User: The target is a multi-ubiquitin domain-containing protein from Halomonadaceae.

Target sequence: MSNVRTVTWDQEGVDHVADHEELTQFLHKKPKAGDIITARYRGANVRLKVLERPDEDTSIAEVLGLSTEDETRVDTHEGLHKGESVLVPDKDRAFIRYSN

Starting minibinder: SELARLIREADRLFDELEADPRARKAIRAFRRKYRRVLKKAKDAIKFVKEIIRILKELKFHLQ

This is the structural model for those sequences.
């Protein structure tokens, strides 16, 4: 495993998602390798691919892409870069989708 | 007005997501809740901004 960063994920956005049972199909599963998850970082939406689960509550994931609040796709936002490996605690994750 | 603009933006995002069969049922339910809460919102601008953020995150997630 290469360099894995720890970053501080935004809490306000993910807390609001967790409050909405109507979206539960996108919220409640534990991730597995290959799954796609999202989290928010300094206002940008970050799409991530789960690489592995080092413990019951955390994923190591690769940044696949970032989208600013005006929906502009960027390769870098506030020092977080596409292609980086990052820790994503389950409490900081918003949405999950199964891999192909 | 700012609120009217935000409501139009939220409606656009809801329409886009409702068109996606992977999300349609969930988005219809979420939209009903949004309409109920909006009628009673103490700070409607703040509420609609939060809804827009959620919808944009889900839209990006599904791409």
């Amino acid at each position: 495993m290469s360099n894995v960063r720890t970053v501080t994920w935004d809490q306000e956005g993910v807390d609001h998602v967790a409050d909405h049972e109507e979206l539960t199909q996108f919220l409640h599963k534990k991730p597995k390798a290959g799954d796609i998850i999202t989290a928010r970082y300094r206002g940008a939406n970050v799409r991530l691919k789960v690489l592995e689960r080092p413990d019951e509550d955390t994923s190591i994931a690769e940044v696949l892409g970032l989208s600013t609040e005006d929906e502009t796709r960027v390769d870098t936002h506030e020092g977080l870069h596409k292609g980086e490996s990052v820790l994503v605690p389950d409490k900081d994750r918003a949405f999950i989708r199964y891999s192909n | 007005s700012e609120l009217a603009r935000l409501i139009r933006e939220a409606d656009r995002l809801f329409d886009e997501l409702e068109a996606d069969p992977r999300a349609r049922k969930a988005i219809r339910a979420f939209r009903r809740k949004y309409r109920r809460v909006l009628k009673k919102a103490k700070d409607a601008i703040k509420f609609v901004k939060e809804i827009i953020r959620i919808l944009k995150e889900l839209k990006f997630h599904l791409q």

Expert: All structures and outcomes here are computed predictions, untested by experiment.

User: Verdict on p.Glu57Arg? In the binder's third helix, Glu57 hydrogen-bonds to target Thr38 and rests against Asn45 and Phe95.

Expert: Neutral, as predicted binding goes, so the starting design remains our reference. Arg57 keeps the Asn45 and Phe95 contacts, loses the hydrogen bond and lies against the target's like-charged Arg40. Binder His61 picks up a bond to Thr38, which may compensate.

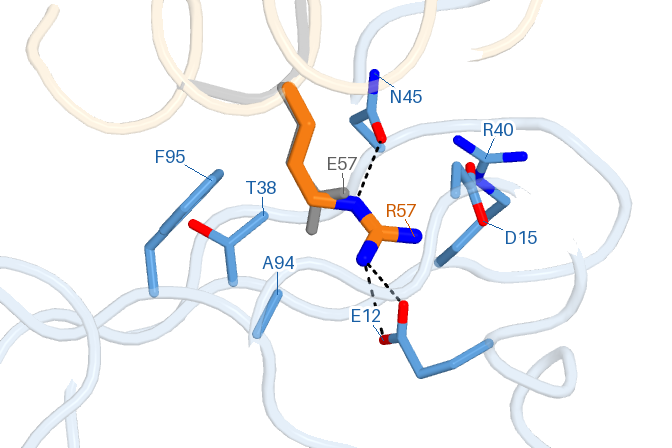
The p.Glu57Arg site, with the old side chain gray, the new one orange and target residues, including Thr38, Arg40 and Phe95, blue. Only one of the repeated predictions is pictured each time, with dashes for its possible hydrogen bonds; the text goes by what most predictions agree on, which may be fewer bonds.

User: Is the p.Lys33His variant a stronger binder than the reference? Lys33, in helix 2, has a hydrogen bond to target His20 and a salt bridge with Glu22.

Expert: No, it is predicted to be equivalent, and Lys33 stays. His33 still touches Glu22 but makes neither polar interaction, suggesting that they contribute little here.

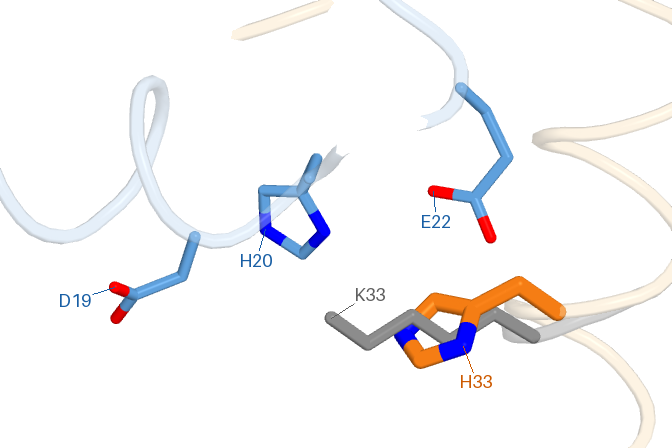
The p.Lys33His site with target Asp19, His20 and Glu22.

User: Say we engineer p.Phe60Trp into helix 3, where Phe60 lies across target Asn45 to Arg47 and Gly65 to Ser67. Gain, loss, or no real change in binding?

Expert: A predicted gain, making this the new reference. Trp60 covers the same strands, reaches target Arg73 and hydrogen-bonds to the Asn45 backbone. The indole probably suits this surface because it offers a broader ring and an NH donor that phenylalanine lacks.

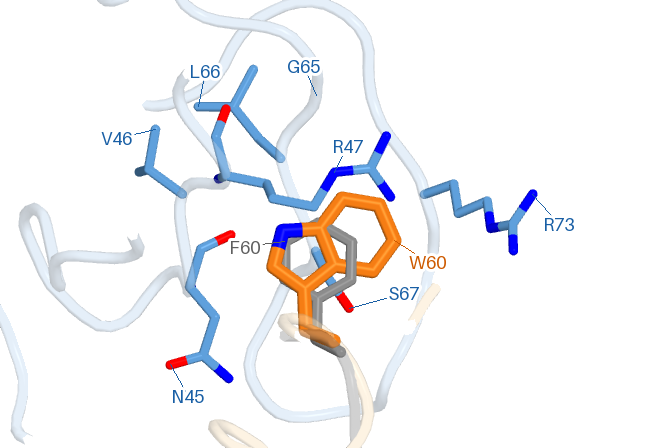
The p.Phe60Trp site with target Asn45, Arg47, Leu66 and Arg73.

User: Can I order p.Arg22Leu/p.Glu57Asp/p.Gln63Glu without worrying about losing binding? Glu57 now forms a salt bridge with target Arg40 and touches Asn45 and Phe95. In the binder's loops, Arg22 grazes target Asn100, and Gln63 grazes target Arg47 and Arg73.

Expert: No, predicted binding drops sharply, so the reference stands. The variant cannot be placed reliably on the target, which leaves no contacts to interpret. Aspartate may be too short at 57, but the mutations cannot be judged separately.

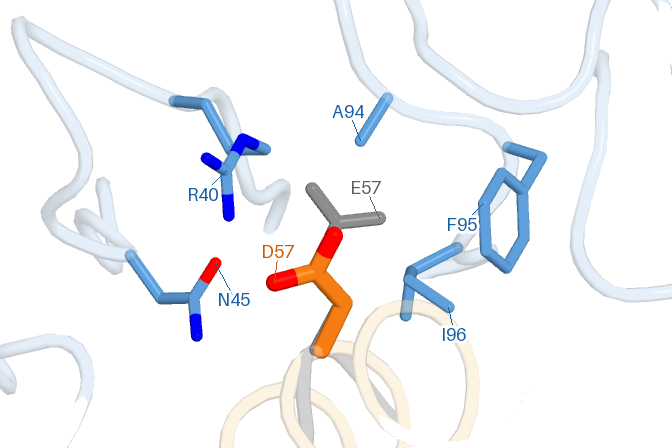
The p.Glu57Asp site, overlaid on the reference pose, with target Arg40, Asn45 and Phe95.

User: Thinking about p.Lys59Tyr in helix 3, where Lys59 pairs with target Glu71. Worth it?

Expert: Probably not; binding is predicted to fall, and Lys59 stays. Tyr59 finds no lasting contact. A neutral ring cannot replace the salt bridge, which is the likely cost.

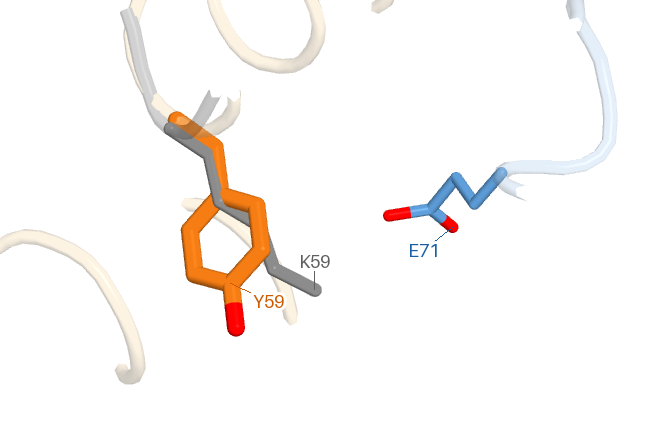
The p.Lys59Tyr site with target Glu71.

User: Verdict on p.Arg22His/p.Arg53Gln/p.Leu62Tyr? Arg22 skims target Asn100. In helix 3, Arg53 leans on target Arg40 despite their like charges, and Leu62 has no consistent partner.

Expert: Detrimental in the prediction, so none is kept. Gln53 hydrogen-bonds to Arg40, while His22 and Tyr62 make no stable target contact. The swap at 53 looks favorable, and although binder Lys33 loses a bond to the target's Asp19 backbone, the contacts do not clearly explain the decline.

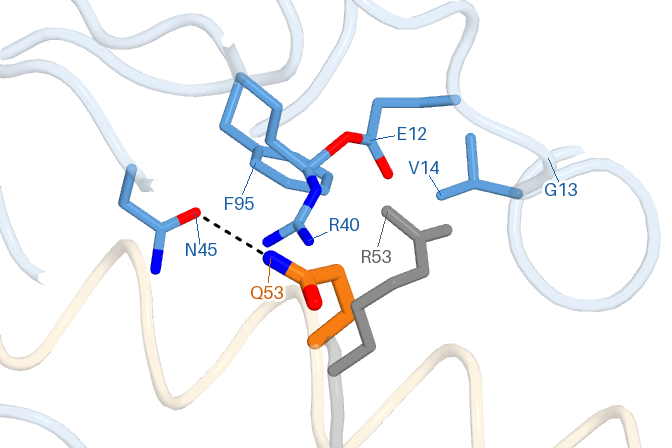
The p.Arg53Gln site with target Glu12, Arg40 and Asn45.

User: Is p.Arg22Gln/p.Glu50Leu/p.Glu57Trp a stronger binder than the reference? Arg22 and helix 3's Glu50 just brush target Asn100 and Gly13, respectively, while Glu57 meets target Arg40, Asn45 and Phe95.

Expert: No, it is predicted to be far weaker, with no dependable binding arrangement, and the reference holds. Tryptophan at 57 gives up the Arg40 salt bridge and might crowd the site, though the other mutations could also be responsible.

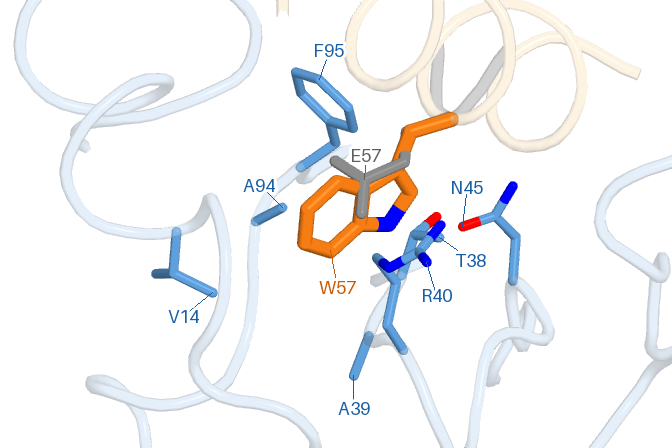
The p.Glu57Trp site with target Thr38, Arg40, Asn45 and Phe95.

User: Say we introduce p.Arg12Val/p.Leu13Met/p.Glu50Gln. In helix 1, Arg12 forms a salt bridge with target Glu71, which binder Leu13 only grazes; Glu50 skims target Gly13. Gain, loss, or no real change?

Expert: A predicted loss, so these are set aside. Gln50 settles against target Val14 and Asp15, but neither Val12 nor Met13 holds a target contact. The missing salt bridge is a plausible cause, though this round does not isolate it.

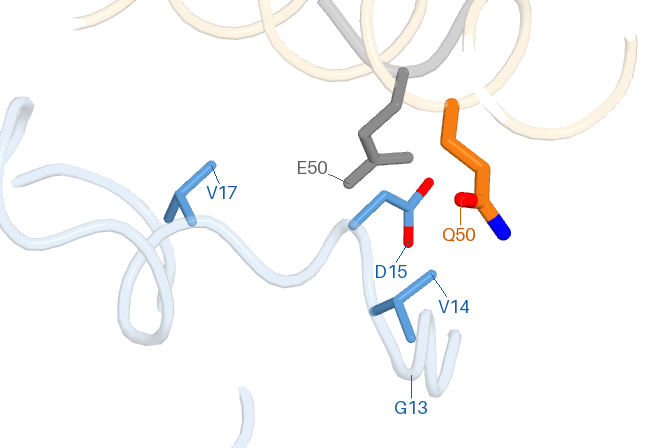
The p.Glu50Gln site with target Gly13, Val14 and Asp15.

User: Can I order p.Trp60Ser/p.His61Tyr/p.Leu62Gln without risking binding? Trp60 covers the target strands around Asn45 and Gly65. His61 touches target Ile36, Thr38, Ile96 and Arg97, bonding to the last one's backbone. Leu62 has no regular partner.

Expert: No, binding is expected to drop steeply, and the reference is unchanged. No trustworthy complex emerges. Serine removes the broad ring at 60 and tyrosine adds bulk at 61, so together the mutations may disrupt an anchor at the end of helix 3.

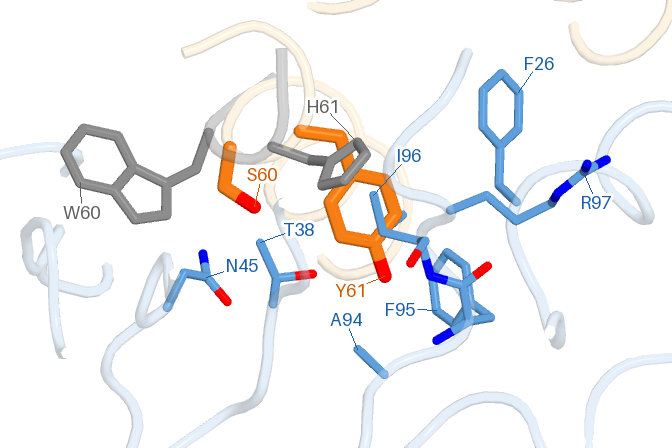
The p.His61Tyr and p.Trp60Ser sites, overlaid on the reference pose, with target Phe26, Asn45, Phe95 and Arg97.

User: Thinking about p.His61Val alone, replacing the histidine that sits among target Ile36, Thr38, Ile96 and Arg97. Worth it?

Expert: Probably not; modelled binding falls, so the mutation is dropped. Val61 adds target Ile37 and Phe95 but no longer lies against Arg97, although a backbone hydrogen bond links them. This short, branched side chain may fill the pocket poorly, and it is also less favorable in a helix.

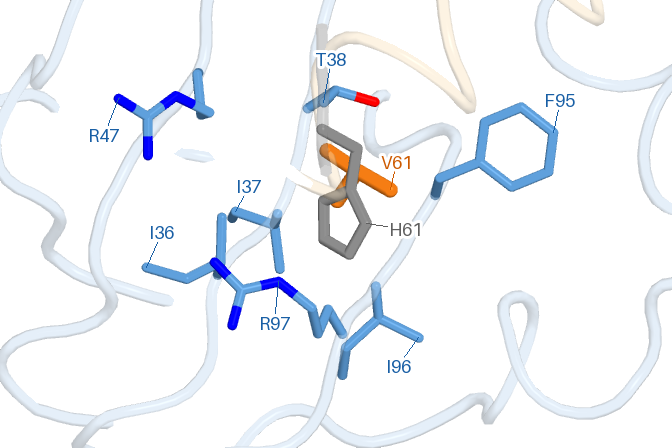
The p.His61Val site with target Ile36, Thr38, Phe95 and Arg97.

User: Verdict on p.Arg12Asn? This time the arginine paired with target Glu71 changes by itself.

Expert: Detrimental to predicted binding; Arg12 stays. Asn12 makes no lasting contact. Binder Glu9 and Glu16 also cease to sit near the like-charged Glu71, but that relief apparently does not repay the lost salt bridge.

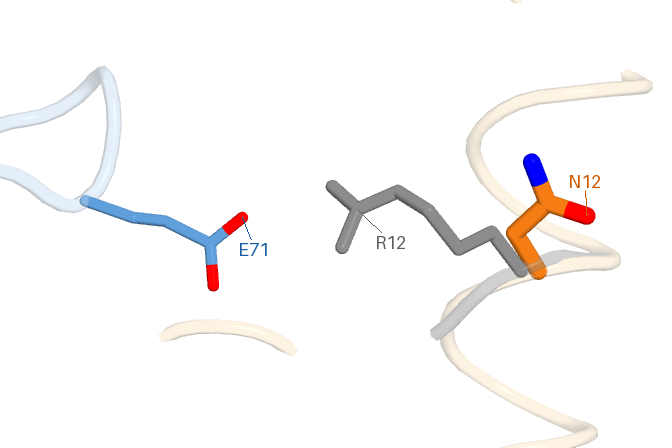
The p.Arg12Asn site with target Glu71.

User: Is p.His61Leu a stronger binder than the reference? His61 still occupies the pocket of target Ile36, Thr38, Ile96 and Arg97.

Expert: Yes, it is predicted to be stronger and becomes the reference, carrying Trp60 along. Leu61 keeps those neighbors, bonds to Arg97 through its own backbone and adds target Phe26, Ile37 and Phe95. Leucine reaches farther than valine and favors helices, so it probably fits this largely hydrophobic pocket better. The gain comes despite binder Glu57 losing its salt bridge with target Arg40.

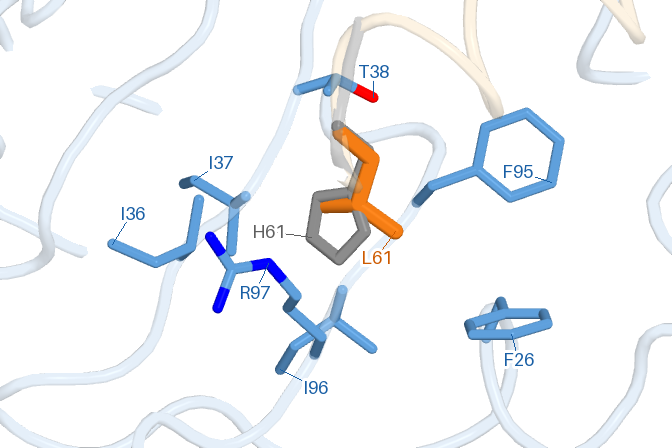
The p.His61Leu site with target Phe26, Ile36, Phe95 and Arg97.

User: Say we build in p.Phe30Met/p.Ile54Leu/p.Glu57Met. Phe30, in helix 2, rests on target His20, Glu22 and Leu23. Ile54, in helix 3, meets target Phe95. Glu57 bonds to target Thr38 and touches Arg40, Asn45 and Phe95. Gain, loss, or no real change?

Expert: No real change is predicted, so the reference stays. On the target, Met30 retains only Leu23, Leu54 shifts to Val17 and His20, and Met57 trades Thr38 for Ala94. New nonpolar contacts may roughly balance those lost.

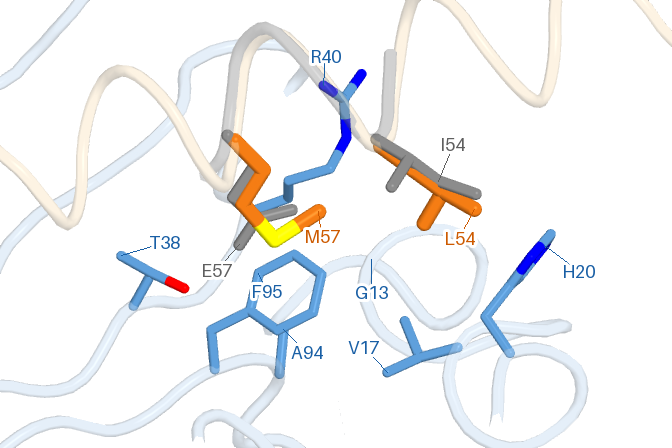
The p.Glu57Met and p.Ile54Leu sites with target Val17, His20, Arg40 and Phe95.

User: Can I order p.Arg22Lys without worrying about losing binding? This loop arginine now makes a backbone hydrogen bond to target Gln25 and sits near the target's positive Arg97.

Expert: No, binding is predicted to drop, so Arg22 remains. Lys22 preserves the backbone bond and avoids the close approach to Arg97, so the contacts leave this result unexplained.

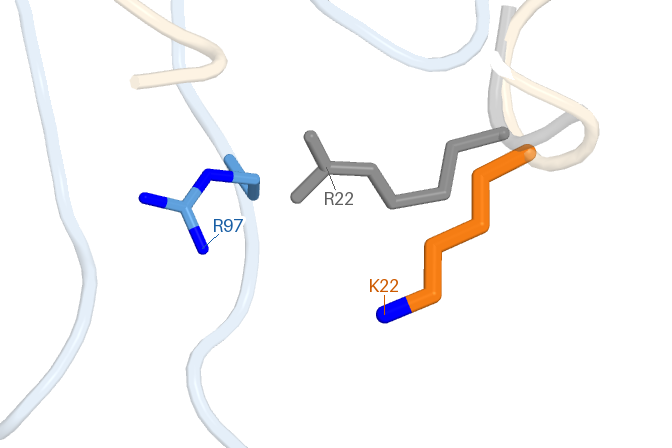
The p.Arg22Lys site with target Arg97.

User: Thinking about p.Glu57Met on its own. Glu57 has that bond to target Thr38 and lies against Arg40, Asn45 and Phe95. Worth it?

Expert: Probably not; computed binding weakens, and the reference holds. Met57 touches target Arg40, Asn45, Ala94 and Phe95 but loses Thr38. Arginine gives up the same bond without apparent cost in the starting design, so any penalty seems to depend on the replacement and its surroundings.

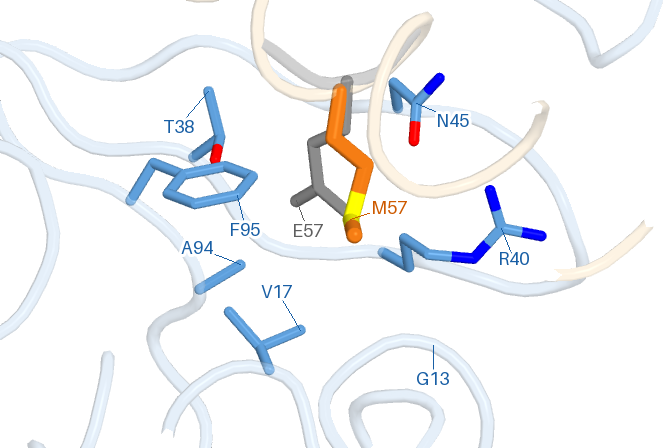
The p.Glu57Met site with target Thr38, Arg40, Ala94 and Phe95.

User: Verdict on p.Ala23Ser/p.Phe30Met/p.Glu57Met? Loop residue Ala23 touches target Phe26. Phe30 meets target His20, Glu22 and Leu23, and Glu57 meets target Thr38, Arg40, Asn45 and Phe95.

Expert: Beneficial, according to the prediction, and all three enter the reference. Ser23 stays on Phe26, Met30 keeps His20 and Leu23, and Met57 keeps Arg40, Asn45 and Phe95. Binder Ile54 gains target His20, while binder Arg22 and Lys33 lose hydrogen bonds. These contacts offer no clear explanation. Since Met57 alone is unfavorable, the benefit appears to need one or both of its companions.

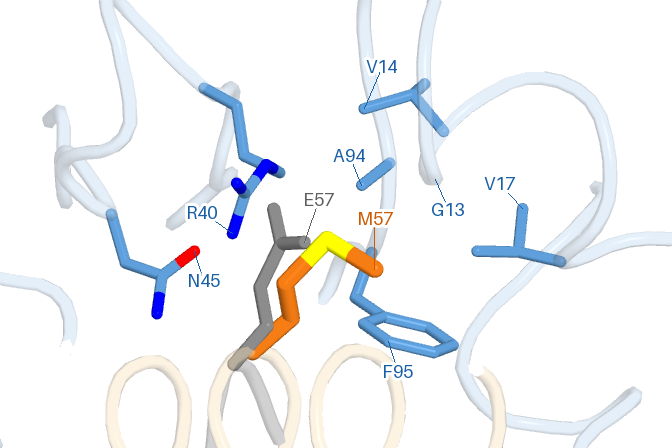
The p.Glu57Met site with target Val17, Arg40, Asn45 and Phe95.

User: Is p.Arg53Glu a stronger binder than the reference? Arg53 lies against target Arg40.

Expert: No, the two are equivalent in the prediction, and Arg53 is retained. Glu53 forms a salt bridge with Arg40, but the cost of stripping water from the charges may cancel the attraction.

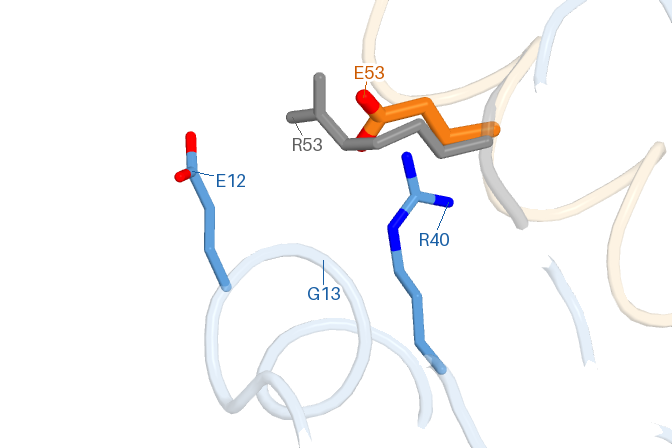
The p.Arg53Glu site with target Glu12, Gly13 and Arg40.

User: Say we engineer in p.Ala29Asn/p.Lys56Asn/p.Leu62Ile. Ala29, in helix 2, touches target Glu22. Lys56, in helix 3, bonds to the target's Glu69 backbone and lies along Glu71. Leu62 brushes target Phe26 and Arg97. Gain, loss, or no real change?

Expert: A large predicted loss, so the reference stands. The binder's placement becomes too uncertain to read contacts from. Asparagine at 56 lacks lysine's reach and charge, which could matter beside these acidic residues, but no mutation is isolated.

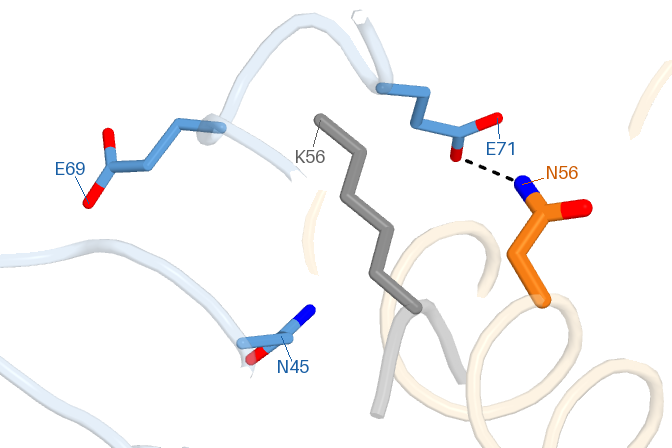
The p.Lys56Asn site with target Asn45, Glu69 and Glu71.

User: Which design comes out best overall?

Expert: The one carrying p.Ala23Ser/p.Phe30Met/p.Glu57Met/p.Phe60Trp/p.His61Leu. It is predicted to bind far better than the start, with a confidently modelled interface.

Final sequence: SELARLIREADRLFDELEADPRSRKAIRAMRRKYRRVLKKAKDAIKFVKEIIRILKMLKWLLQ

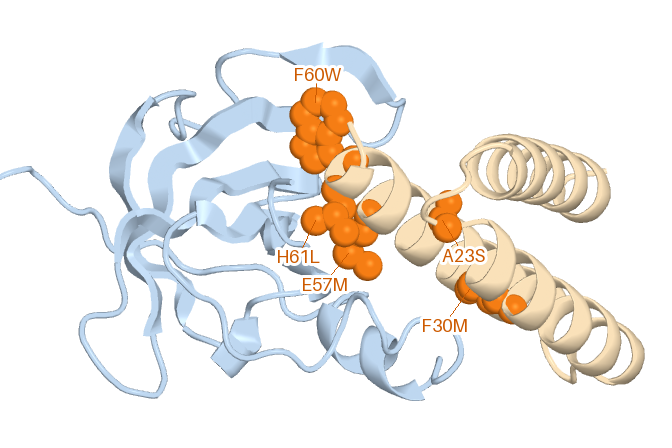
The whole final complex, with the target pale blue, the binder pale orange and side chains that differ from the start as orange spheres.

User: What does this target want from a binder?

Expert: The predictions favor a hydrophobic anchor at the end of helix 3: tryptophan at 60 across the target's Asn45 and Gly65 strands, and leucine at 61 in the pocket lined by target Phe26, Ile36 and Phe95. Binder Ile54 and Leu58 extend that nonpolar face.

They also favor positive side chains around target Glu71. Binder Arg12 and Lys59 each form a salt bridge there, with Lys56 alongside. Binder Ser23, Met30 and Met57 are supported as a set, whereas histidine at 33 or glutamate at 53 makes little predicted difference.

In the binder, the predictions argue against removing the charge at 12 or 59, valine at 61, lysine at 22 and methionine at 57 alone. The steepest predicted losses come from combinations that include Asp57, Trp57, Ser60 or Asn56, so those are best avoided, although none can be blamed individually.